# Notebook: a nanobody against a CdiI immunity protein domain

The target is a CdiI immunity protein domain-containing protein from Nocardiopsaceae.

Target sequence: MTESLRGVYELQGMFHQDWDLDYESWDEVIEDFARSRSAYASAAVTELANMAEQWSEKRIRKEIRVIVTQKEAAKLPQPRWKNAALTLRERIIAAQRNYGHWSTD

Starting binder, a nanobody (VHH), with both chains numbered sequentially from their first residue: QVQLVESGGGLVQPGGSLRLSCAASGSMSNILLMGWYRQAPGEQRESVASMTISGFINYADSVKGRFTISRDNAKNTVALQMNSLKPEDTAVYYCHARWRDGRISEHYWGQGTQVTVSS

Computed backbone of the complex, before any changes:
Amino acid sequence: MTESLRGVYELQGMFHQDWDLDYESWDEVIEDFARSRSAYASAAVTELANMAEQWSEKRIRKEIRVIVTQKEAAKLPQPRWKNAALTLRERIIAAQRNYGHWSTD
Amino acid sequence: QVQLVESGGGLVQPGGSLRLSCAASGSMSNILLMGWYRQAPGEQRESVASMTISGFINYADSVKGRFTISRDNAKNTVALQMNSLKPEDTAVYYCHARWRDGRISEHYWGQGTQVTVSS
Repeated sequence: MTESLRGVYELQGMFHQDWDLDYESWDEVIEDFARSRSAYASAAVTELANMAEQWSEKRIRKEIRVIVTQKEAAKLPQPRWKNAALTLRERIIAAQRNYGHWSTD
Repeated sequence: QVQLVESGGGLVQPGGSLRLSCAASGSMSNILLMGWYRQAPGEQRESVASMTISGFINYADSVKGRFTISRDNAKNTVALQMNSLKPEDTAVYYCHARWRDGRISEHYWGQGTQVTVSS
């Protein structure tokens, strides 16, 4: 049974045309996603694993190319788009980890 | 809500090194990213280096390989080690923090510290 892409689509929406006027970097978008949209982030982690396991390269590219550009994907080993999905998943997981907090007062 | 205080600027010869430090205080829980900007006379302020809450780092191309950003979470500090300094690195360096809480986002800036690279 194919699950919804609610998490991936929520993240895709954060990469609107002028996202880099709102964010300092791609990494900041992922940090914000994981932190402010945590249920969507957890869904995306599951969705990206399923994509990498079950989907063709072409289908994965179609759904995540707004998030992971062709230029960035080209830096990855083959199969590029399965690895792009897995790399994005790993980055979201890293952002969810507890040690990502700045020190408290 | 967040205060940033830089230190470590100064005058240095080309090829030299300086280490900048930024002490942060206040409402730290929503800081997603800290980093450094610089502004030379007559130029726009530009990003130099940044580190996200998870430790992911971005550098401007002009400083990559020469500058290193680091942090000490126990002391709420972010540092910029600047090596192989060039006259074109001369600028006021500002500590920067990006704060976000849902729909609200803010930029916080330090007062700036002068770095001058001259013979």

No binding has been measured for anything described here; every structure and every effect is a computed prediction.

## CDR2 and the CDR3 arginines

In this binder, p.Thr52Val/p.Ile53Val is predicted to boost binding. Both positions are in CDR2. Thr52 lies against the target's Asp27 and Glu31 and hydrogen-bonds to Glu31; Val52 gives up that bond but also reaches Glu28. Ile53 touches Glu31, Gly100, His101 and Trp102 of the target, while the smaller Val53 keeps only Glu31 and His101. In CDR3, binder Arg98 and Arg100 each gain a salt bridge to target Asp22. Those new charge pairs may outweigh the contacts lost in CDR2, though the two swaps are not separated. This mutant becomes the current lead.

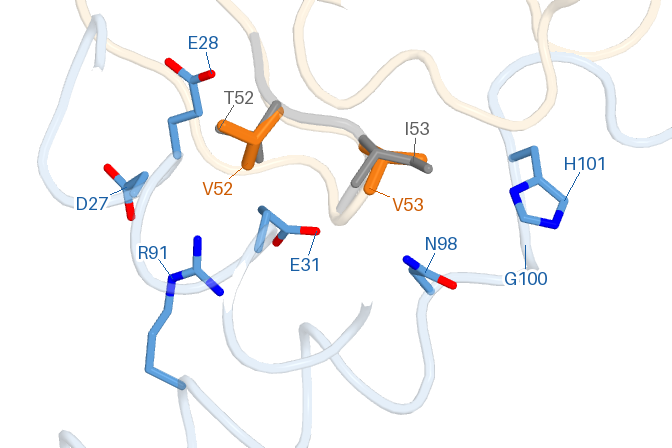
p.Thr52Val/p.Ile53Val, with the old side chains in gray, the new ones in orange and target residues in blue, including Asp27, Glu28, Glu31 and His101. Throughout, dashed lines are the polar contacts of just the one model drawn; the text counts only contacts that most of the models share.

Model says p.Phe56Lys/p.Arg98Met greatly weakens the interface with the target. In the current lead, Phe56 in CDR2 rests against the target's Asp27, Arg91 and Ala94. Arg98 in CDR3 hydrogen-bonds to the backbone of Asp22 and forms salt bridges with Asp22 and Glu24. The model finds no reliable placement for either new side chain. One likely factor is that methionine has no charge to offer the two acids, but the pair is tested together and the share of each swap is unknown. The lead stays as it was.

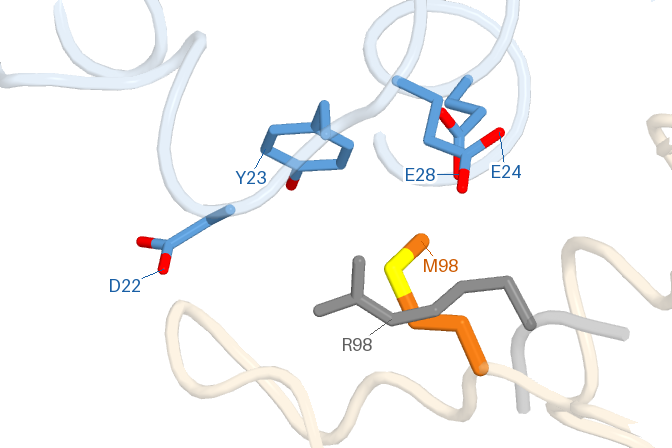
p.Arg98Met beside target residues Asp22, Tyr23, Glu24 and Glu28.

## CDR1 and its neighbors in CDR3

Regarding the target, the p.Ser29Gly/p.Leu32Phe mutant is predicted to be a far worse binder than the current lead. Both swaps are in CDR1. The backbone of Ser29 hydrogen-bonds to target Arg35; Gly29 only grazes Arg35 and Gly100. Phe32 keeps Leu32's contacts with Glu31, Asp32 and Arg35 and adds Glu28. Elsewhere, binder Leu33 and His96 lose Glu24, and Arg98 loses its salt bridge to Asp22, while Arg100 gains one to Asp32. The larger ring at 32 may disturb its neighbors, since its own contacts do not shrink. The mutant is not carried forward.

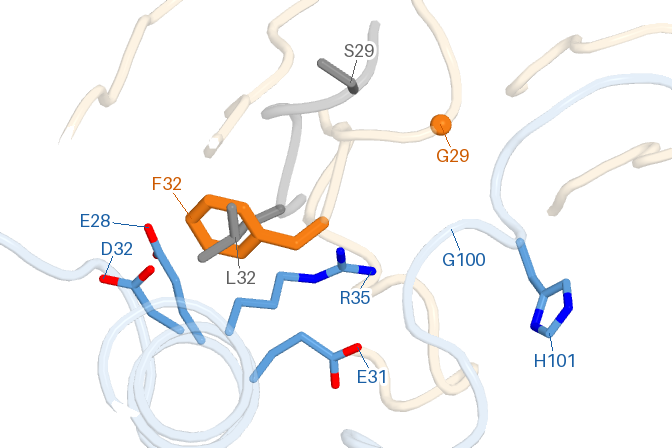
p.Ser29Gly/p.Leu32Phe with target residues Glu28, Glu31, Asp32 and Arg35 among those drawn.

Consider p.Ser29Gly/p.Ser105Ala, which is predicted to worsen binding. Gly29 again lacks the backbone hydrogen bond to target Arg35, this time with no lasting contact at all. Ser105, in CDR3, makes only slight contact with Asp22, and Ala105 makes equally slight contact with Glu28. The larger change is in the arginines: Arg98 and Arg100 both lose their salt bridges to Asp22, and Arg100 gains one to Asp32. Fewer charge pairs would fit the lower rank, but neither swap can be blamed alone. The lead holds.

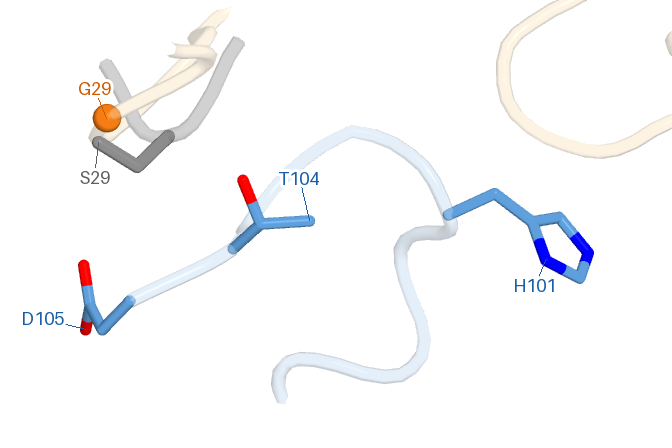
p.Ser29Gly with target residues His101, Thr104 and Asp105.

With p.Arg98His/p.Arg100Tyr, the binder likely ranks far below the current lead. In the lead, both arginines hydrogen-bond to the backbone of target Asp22. Arg98 also forms salt bridges with Asp22 and Glu24, and Arg100 does so with Asp22 and Glu28 while lying against Tyr23 and Asp32. Neither replacement settles into a trustworthy position. The probable reason is charge: tyrosine is neutral and histidine is at most weakly positive, so the acidic patch loses its partners. The lead is unchanged.

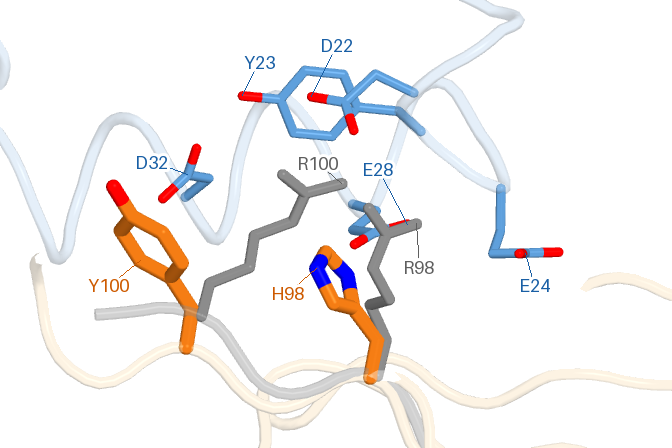
p.Arg98His/p.Arg100Tyr, laid onto the earlier design's pose, near target residues Asp22, Glu24, Glu28 and Asp32.

In this binder, p.Ser29Leu/p.Leu32Tyr is predicted to reduce binding. Leu29 merely brushes target Arg35, and the backbone hydrogen bond made by Ser29 is gone. Tyr32 keeps the contacts of Leu32 with Glu31, Asp32 and Arg35, and adds contact and a hydrogen bond with Glu28. Yet binder Leu33 and His96 come away from Glu24, and Val53 from Glu31. Local gains at 32 therefore seem to be offset by losses around it. The current lead remains in place.

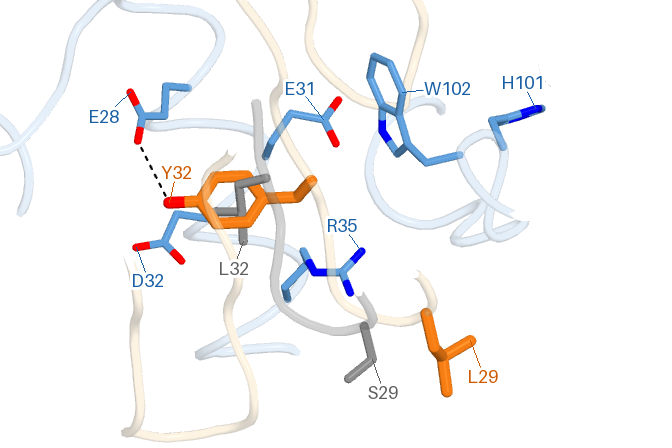
p.Ser29Leu/p.Leu32Tyr with target residues Glu28, Glu31, Asp32 and Arg35 among those drawn.

Model says p.Asn30Asp/p.Val53Ile weakens the interface with the target. Asn30, in CDR1, has only a light touch on target Arg35, and Asp30 has no stable contact. Ile53 recovers the target's Gly100 and Trp102 while keeping Glu31 and His101. Against that, binder Arg98 and Arg100 both lose their salt bridges to Asp22, and Leu32 leaves Glu31. The lost charge pairs are a plausible cause, and the extra contacts of isoleucine do not make up for them. The lead is kept.

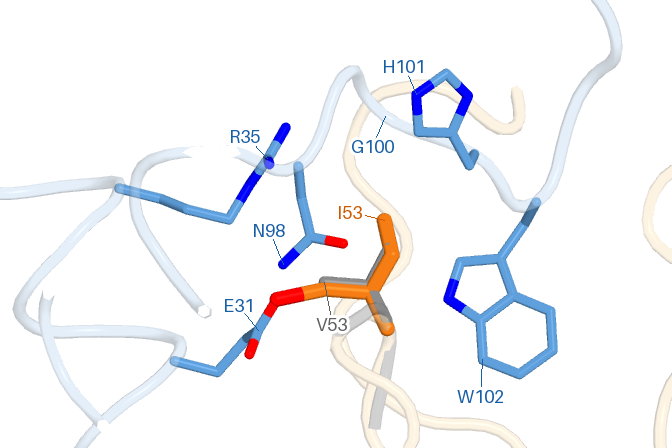
p.Val53Ile with target residues Glu31, Gly100, His101 and Trp102 among those drawn.

Regarding the target, the p.Met28Gln/p.Asn30Glu mutant is predicted to be a worse binder than the current lead. Both swaps are in CDR1. Met28 rests against target Trp102, which Gln28 hardly reaches. Glu30 forms a salt bridge with target Arg35, something Asn30 cannot do. In CDR3, Arg98 loses its salt bridge to Asp22 and Arg100 gains one to Asp32. Glutamine is more polar than methionine and probably suits the tryptophan less well, so the new charge pair at 30 may not be enough. The mutant is set aside.

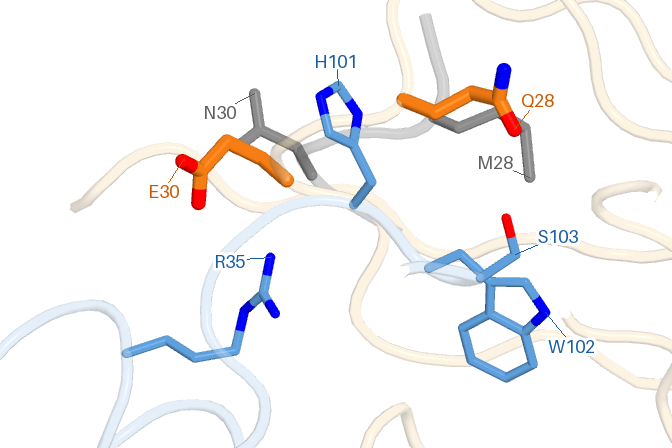
p.Met28Gln/p.Asn30Glu with target residues Arg35, His101, Trp102 and Ser103.

Consider p.Leu32Ala/p.Arg100Tyr, which is predicted to worsen binding severely. Leu32 lies against the target's Glu31, Asp32 and Arg35. Arg100 forms salt bridges with Asp22 and Glu28, hydrogen-bonds to the backbone of Asp22 and touches Tyr23 and Asp32. The model cannot place either new residue with confidence. Tyrosine removes a positive charge from among acids and alanine removes bulk; both losses could matter, and this mutant does not separate them. The lead is unaffected.

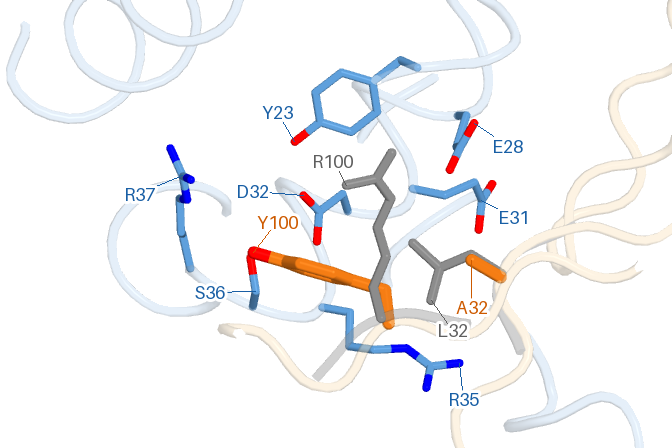
p.Leu32Ala/p.Arg100Tyr, laid onto the earlier design's pose, near target residues Glu28, Glu31, Asp32 and Arg35.

## CDR2 and the far end of CDR3

With p.Val52Tyr/p.His107Arg, the binder likely ranks above the current lead. Tyr52 keeps Val52's contacts with target Asp27, Glu28 and Glu31 and adds a hydrogen bond to Ser25. At the end of CDR3, His107 has little contact with target Glu24, while Arg107 lies against it and forms a salt bridge. Binder His96 and Arg98 also gain contacts with Glu24, though Leu33 loses its own, Val53 leaves Glu31, and Arg100 gives up its hydrogen bond to the backbone of Asp22. The added polar and charged pairs offer a likely reason, shared between two untested halves. This mutant is the new current lead.

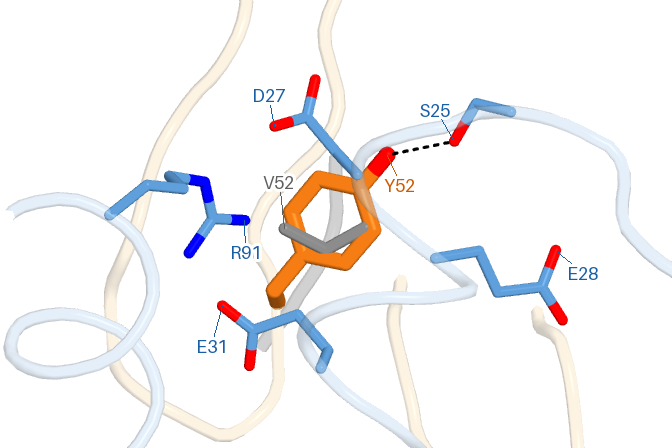
p.Val52Tyr with target residues Ser25, Asp27, Glu28, Glu31 and Arg91.

In this binder, p.Ile31Glu/p.Phe56Arg is predicted to reduce binding strongly. In the lead, Ile31 of CDR1 lies against target Trp102, and its backbone hydrogen-bonds to Arg35 and Trp102. Glu31 stays against the tryptophan but loses both bonds. Phe56 rests on target Arg91; Arg56 does too, and forms a salt bridge with Asp27. Tyr52 meanwhile loses Ser25 and Asp27. Placing arginine beside Arg91 sets like charges together, which may cancel the benefit of the Asp27 pair. The lead stays.

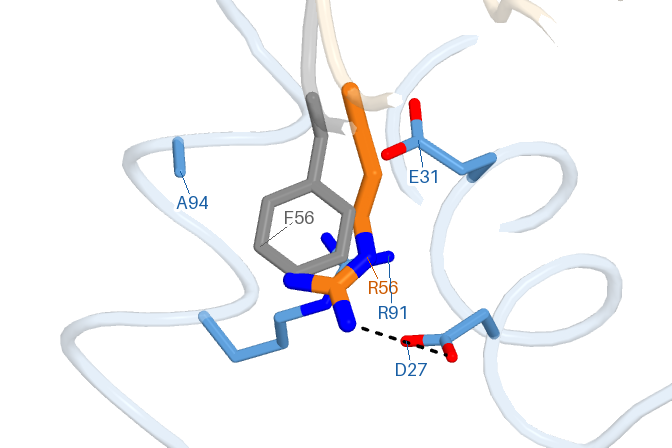
p.Phe56Arg with target residues Asp27, Glu31, Arg91 and Ala94.

Model says p.Ile31Val/p.Phe56Asn leaves the interface with the target about as strong as before. Val31 keeps its place against target Trp102 and its backbone hydrogen bond there, losing only the one to Arg35. Asn56 exchanges Arg91 for Ala94, with hydrogen bonds to Glu31 and to the backbone of Ala94. Binder Met51 and Val53 lose Trp102, whereas Asn76 gains it. Valine is close to isoleucine in character, and new polar contacts at 56 may balance the lost ones. With no predicted advantage, the mutant does not replace the lead.

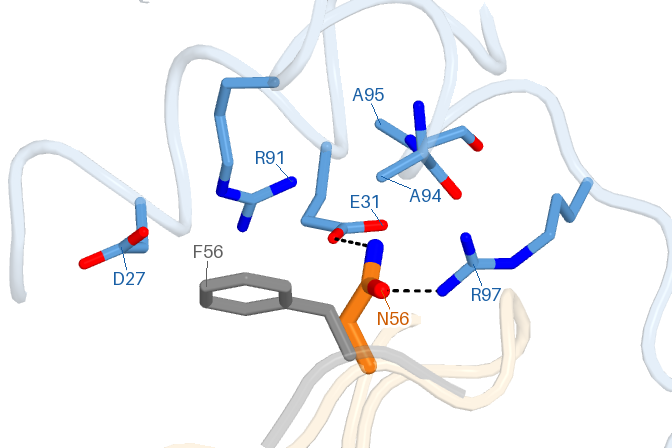
p.Phe56Asn with target residues Glu31, Arg91, Ala94 and Ala95 among those drawn.

Regarding the target, the p.Tyr52Thr/p.Phe56Arg mutant is predicted to be a far worse binder than the current lead. Thr52 still meets target Asp27 and Glu31 but loses Glu28 and the hydrogen bond to Ser25. Arg56 again pairs with Asp27 while sitting close to Arg91. Binder Leu32 and Leu33 both come away from Glu28. Threonine is much smaller than tyrosine, which probably explains the thinner contact at 52; how much the arginine adds to the loss is unclear. The lead is retained.

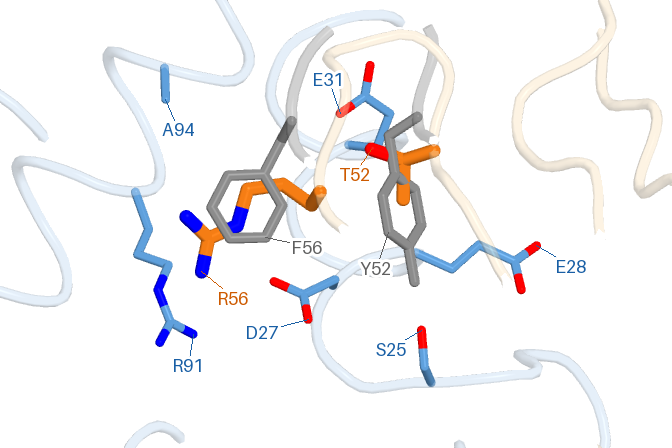
p.Tyr52Thr/p.Phe56Arg with target residues Ser25, Asp27, Glu28 and Arg91 among those drawn.

Consider p.Tyr52Arg/p.Arg107Asn, which is predicted to worsen binding by a large margin. Tyr52 contributes its hydrogen bond to target Ser25 and its contacts with Asp27, Glu28 and Glu31; Arg107 contributes its salt bridge to Glu24. Neither new side chain has a dependable position in the model. Asparagine cannot replace the charge at 107. Arginine at 52 might be expected to suit the nearby acids, so the contacts do not explain the full size of the drop. The lead does not change.

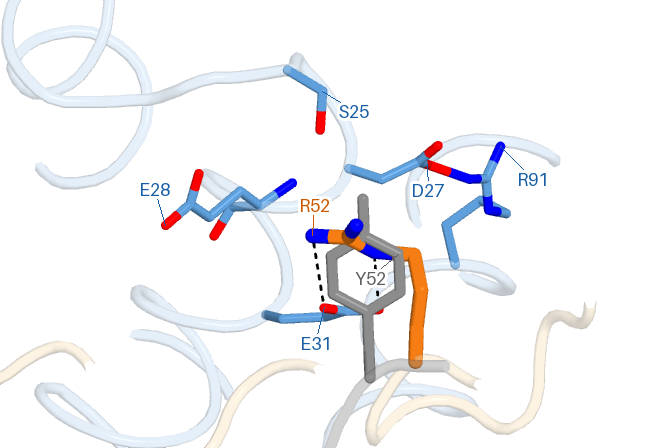
p.Tyr52Arg with target residues Ser25, Asp27, Glu28, Glu31 and Arg91.

With p.Tyr52Trp/p.Arg107Tyr, the binder likely ranks far below the current lead. Trp52 keeps contact with target Asp27, Glu28 and Glu31 but not the hydrogen bond to Ser25. Tyr107 still touches Glu24, without the salt bridge. Around them, binder Leu32 loses Asp32, Leu33 loses Glu28 and Val53 loses His101. Both swaps keep an aromatic or bulky group in place yet drop a polar partner, which may be what counts. The lead stands.

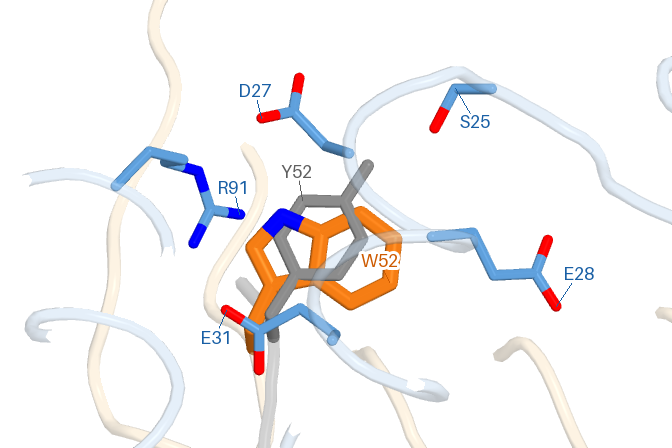
p.Tyr52Trp with target residues Ser25, Asp27, Glu28, Glu31 and Arg91.

In this binder, p.Val53Ile/p.Arg100His is predicted to reduce binding. Ile53 keeps the target's Gly100, His101 and Trp102 and adds Arg35. Arg100 has salt bridges to Asp22, Glu28 and Asp32, a hydrogen bond to Tyr23 and a backbone hydrogen bond to Arg35. His100 retains contact with Tyr23 and Asp32 and a hydrogen bond to Glu28, but no salt bridge. The weaker charge of histidine is the likelier cause, since contact at 53 grows slightly. The lead is not replaced.

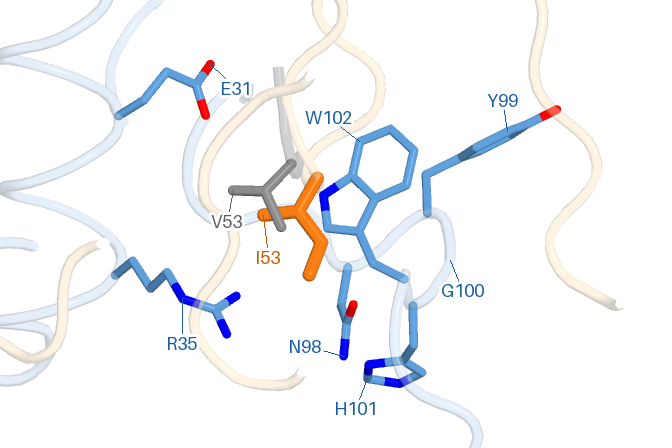
p.Val53Ile with target residues Arg35, Gly100, His101 and Trp102 among those drawn.

The best design overall is therefore the p.Val52Tyr/p.His107Arg mutant. Relative to the starting binder it carries p.Thr52Tyr/p.Ile53Val/p.His107Arg, and it is predicted to bind far better than that start.

Final binder: QVQLVESGGGLVQPGGSLRLSCAASGSMSNILLMGWYRQAPGEQRESVASMYVSGFINYADSVKGRFTISRDNAKNTVALQMNSLKPEDTAVYYCHARWRDGRISERYWGQGTQVTVSS

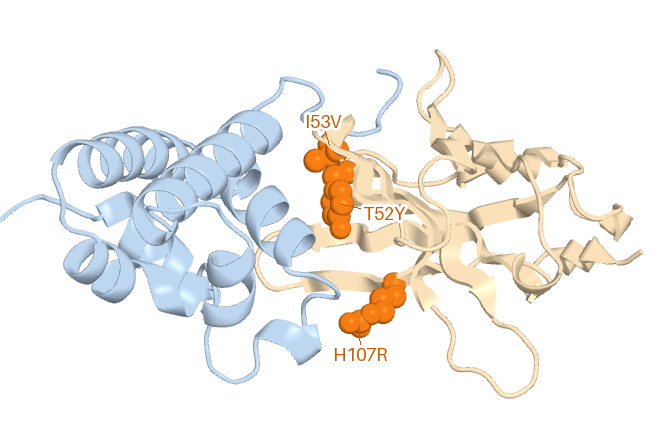
The whole final complex, with the target in pale blue, the binder in pale orange and the side chains that differ from the start as orange spheres.

## What this target wants from a binder

The predictions favor positive charge in CDR3. Arg98 and Arg100 face the target's acids, chiefly Asp22, Glu24, Glu28 and Asp32, and every mutant that replaces either one ranks lower. Arg107 extends this pattern to Glu24; both of its replacements also lose rank, though always alongside a change at 52.

At position 52, tyrosine is favored: it combines broad contact with Asp27, Glu28 and Glu31 with a hydrogen bond to Ser25. Threonine, arginine and tryptophan all fare much worse there, each with a second swap. Val53 belongs to the best design, and isoleucine, despite touching more of the target, appears only in lower-ranked mutants.

Around target Trp102, the predictions favor nonpolar side chains at 28 and 31. Valine seems an acceptable substitute for Ile31, while glutamine at 28 and glutamate at 31 appear in weaker mutants. Ser29 and Leu32 are best left alone, since no swap tried at either one helps. At 56, phenylalanine or asparagine looks suitable, but lysine or arginine near target Arg91 is best avoided. Because every mutant here changes two positions at once, these remain leanings rather than proofs for any single residue.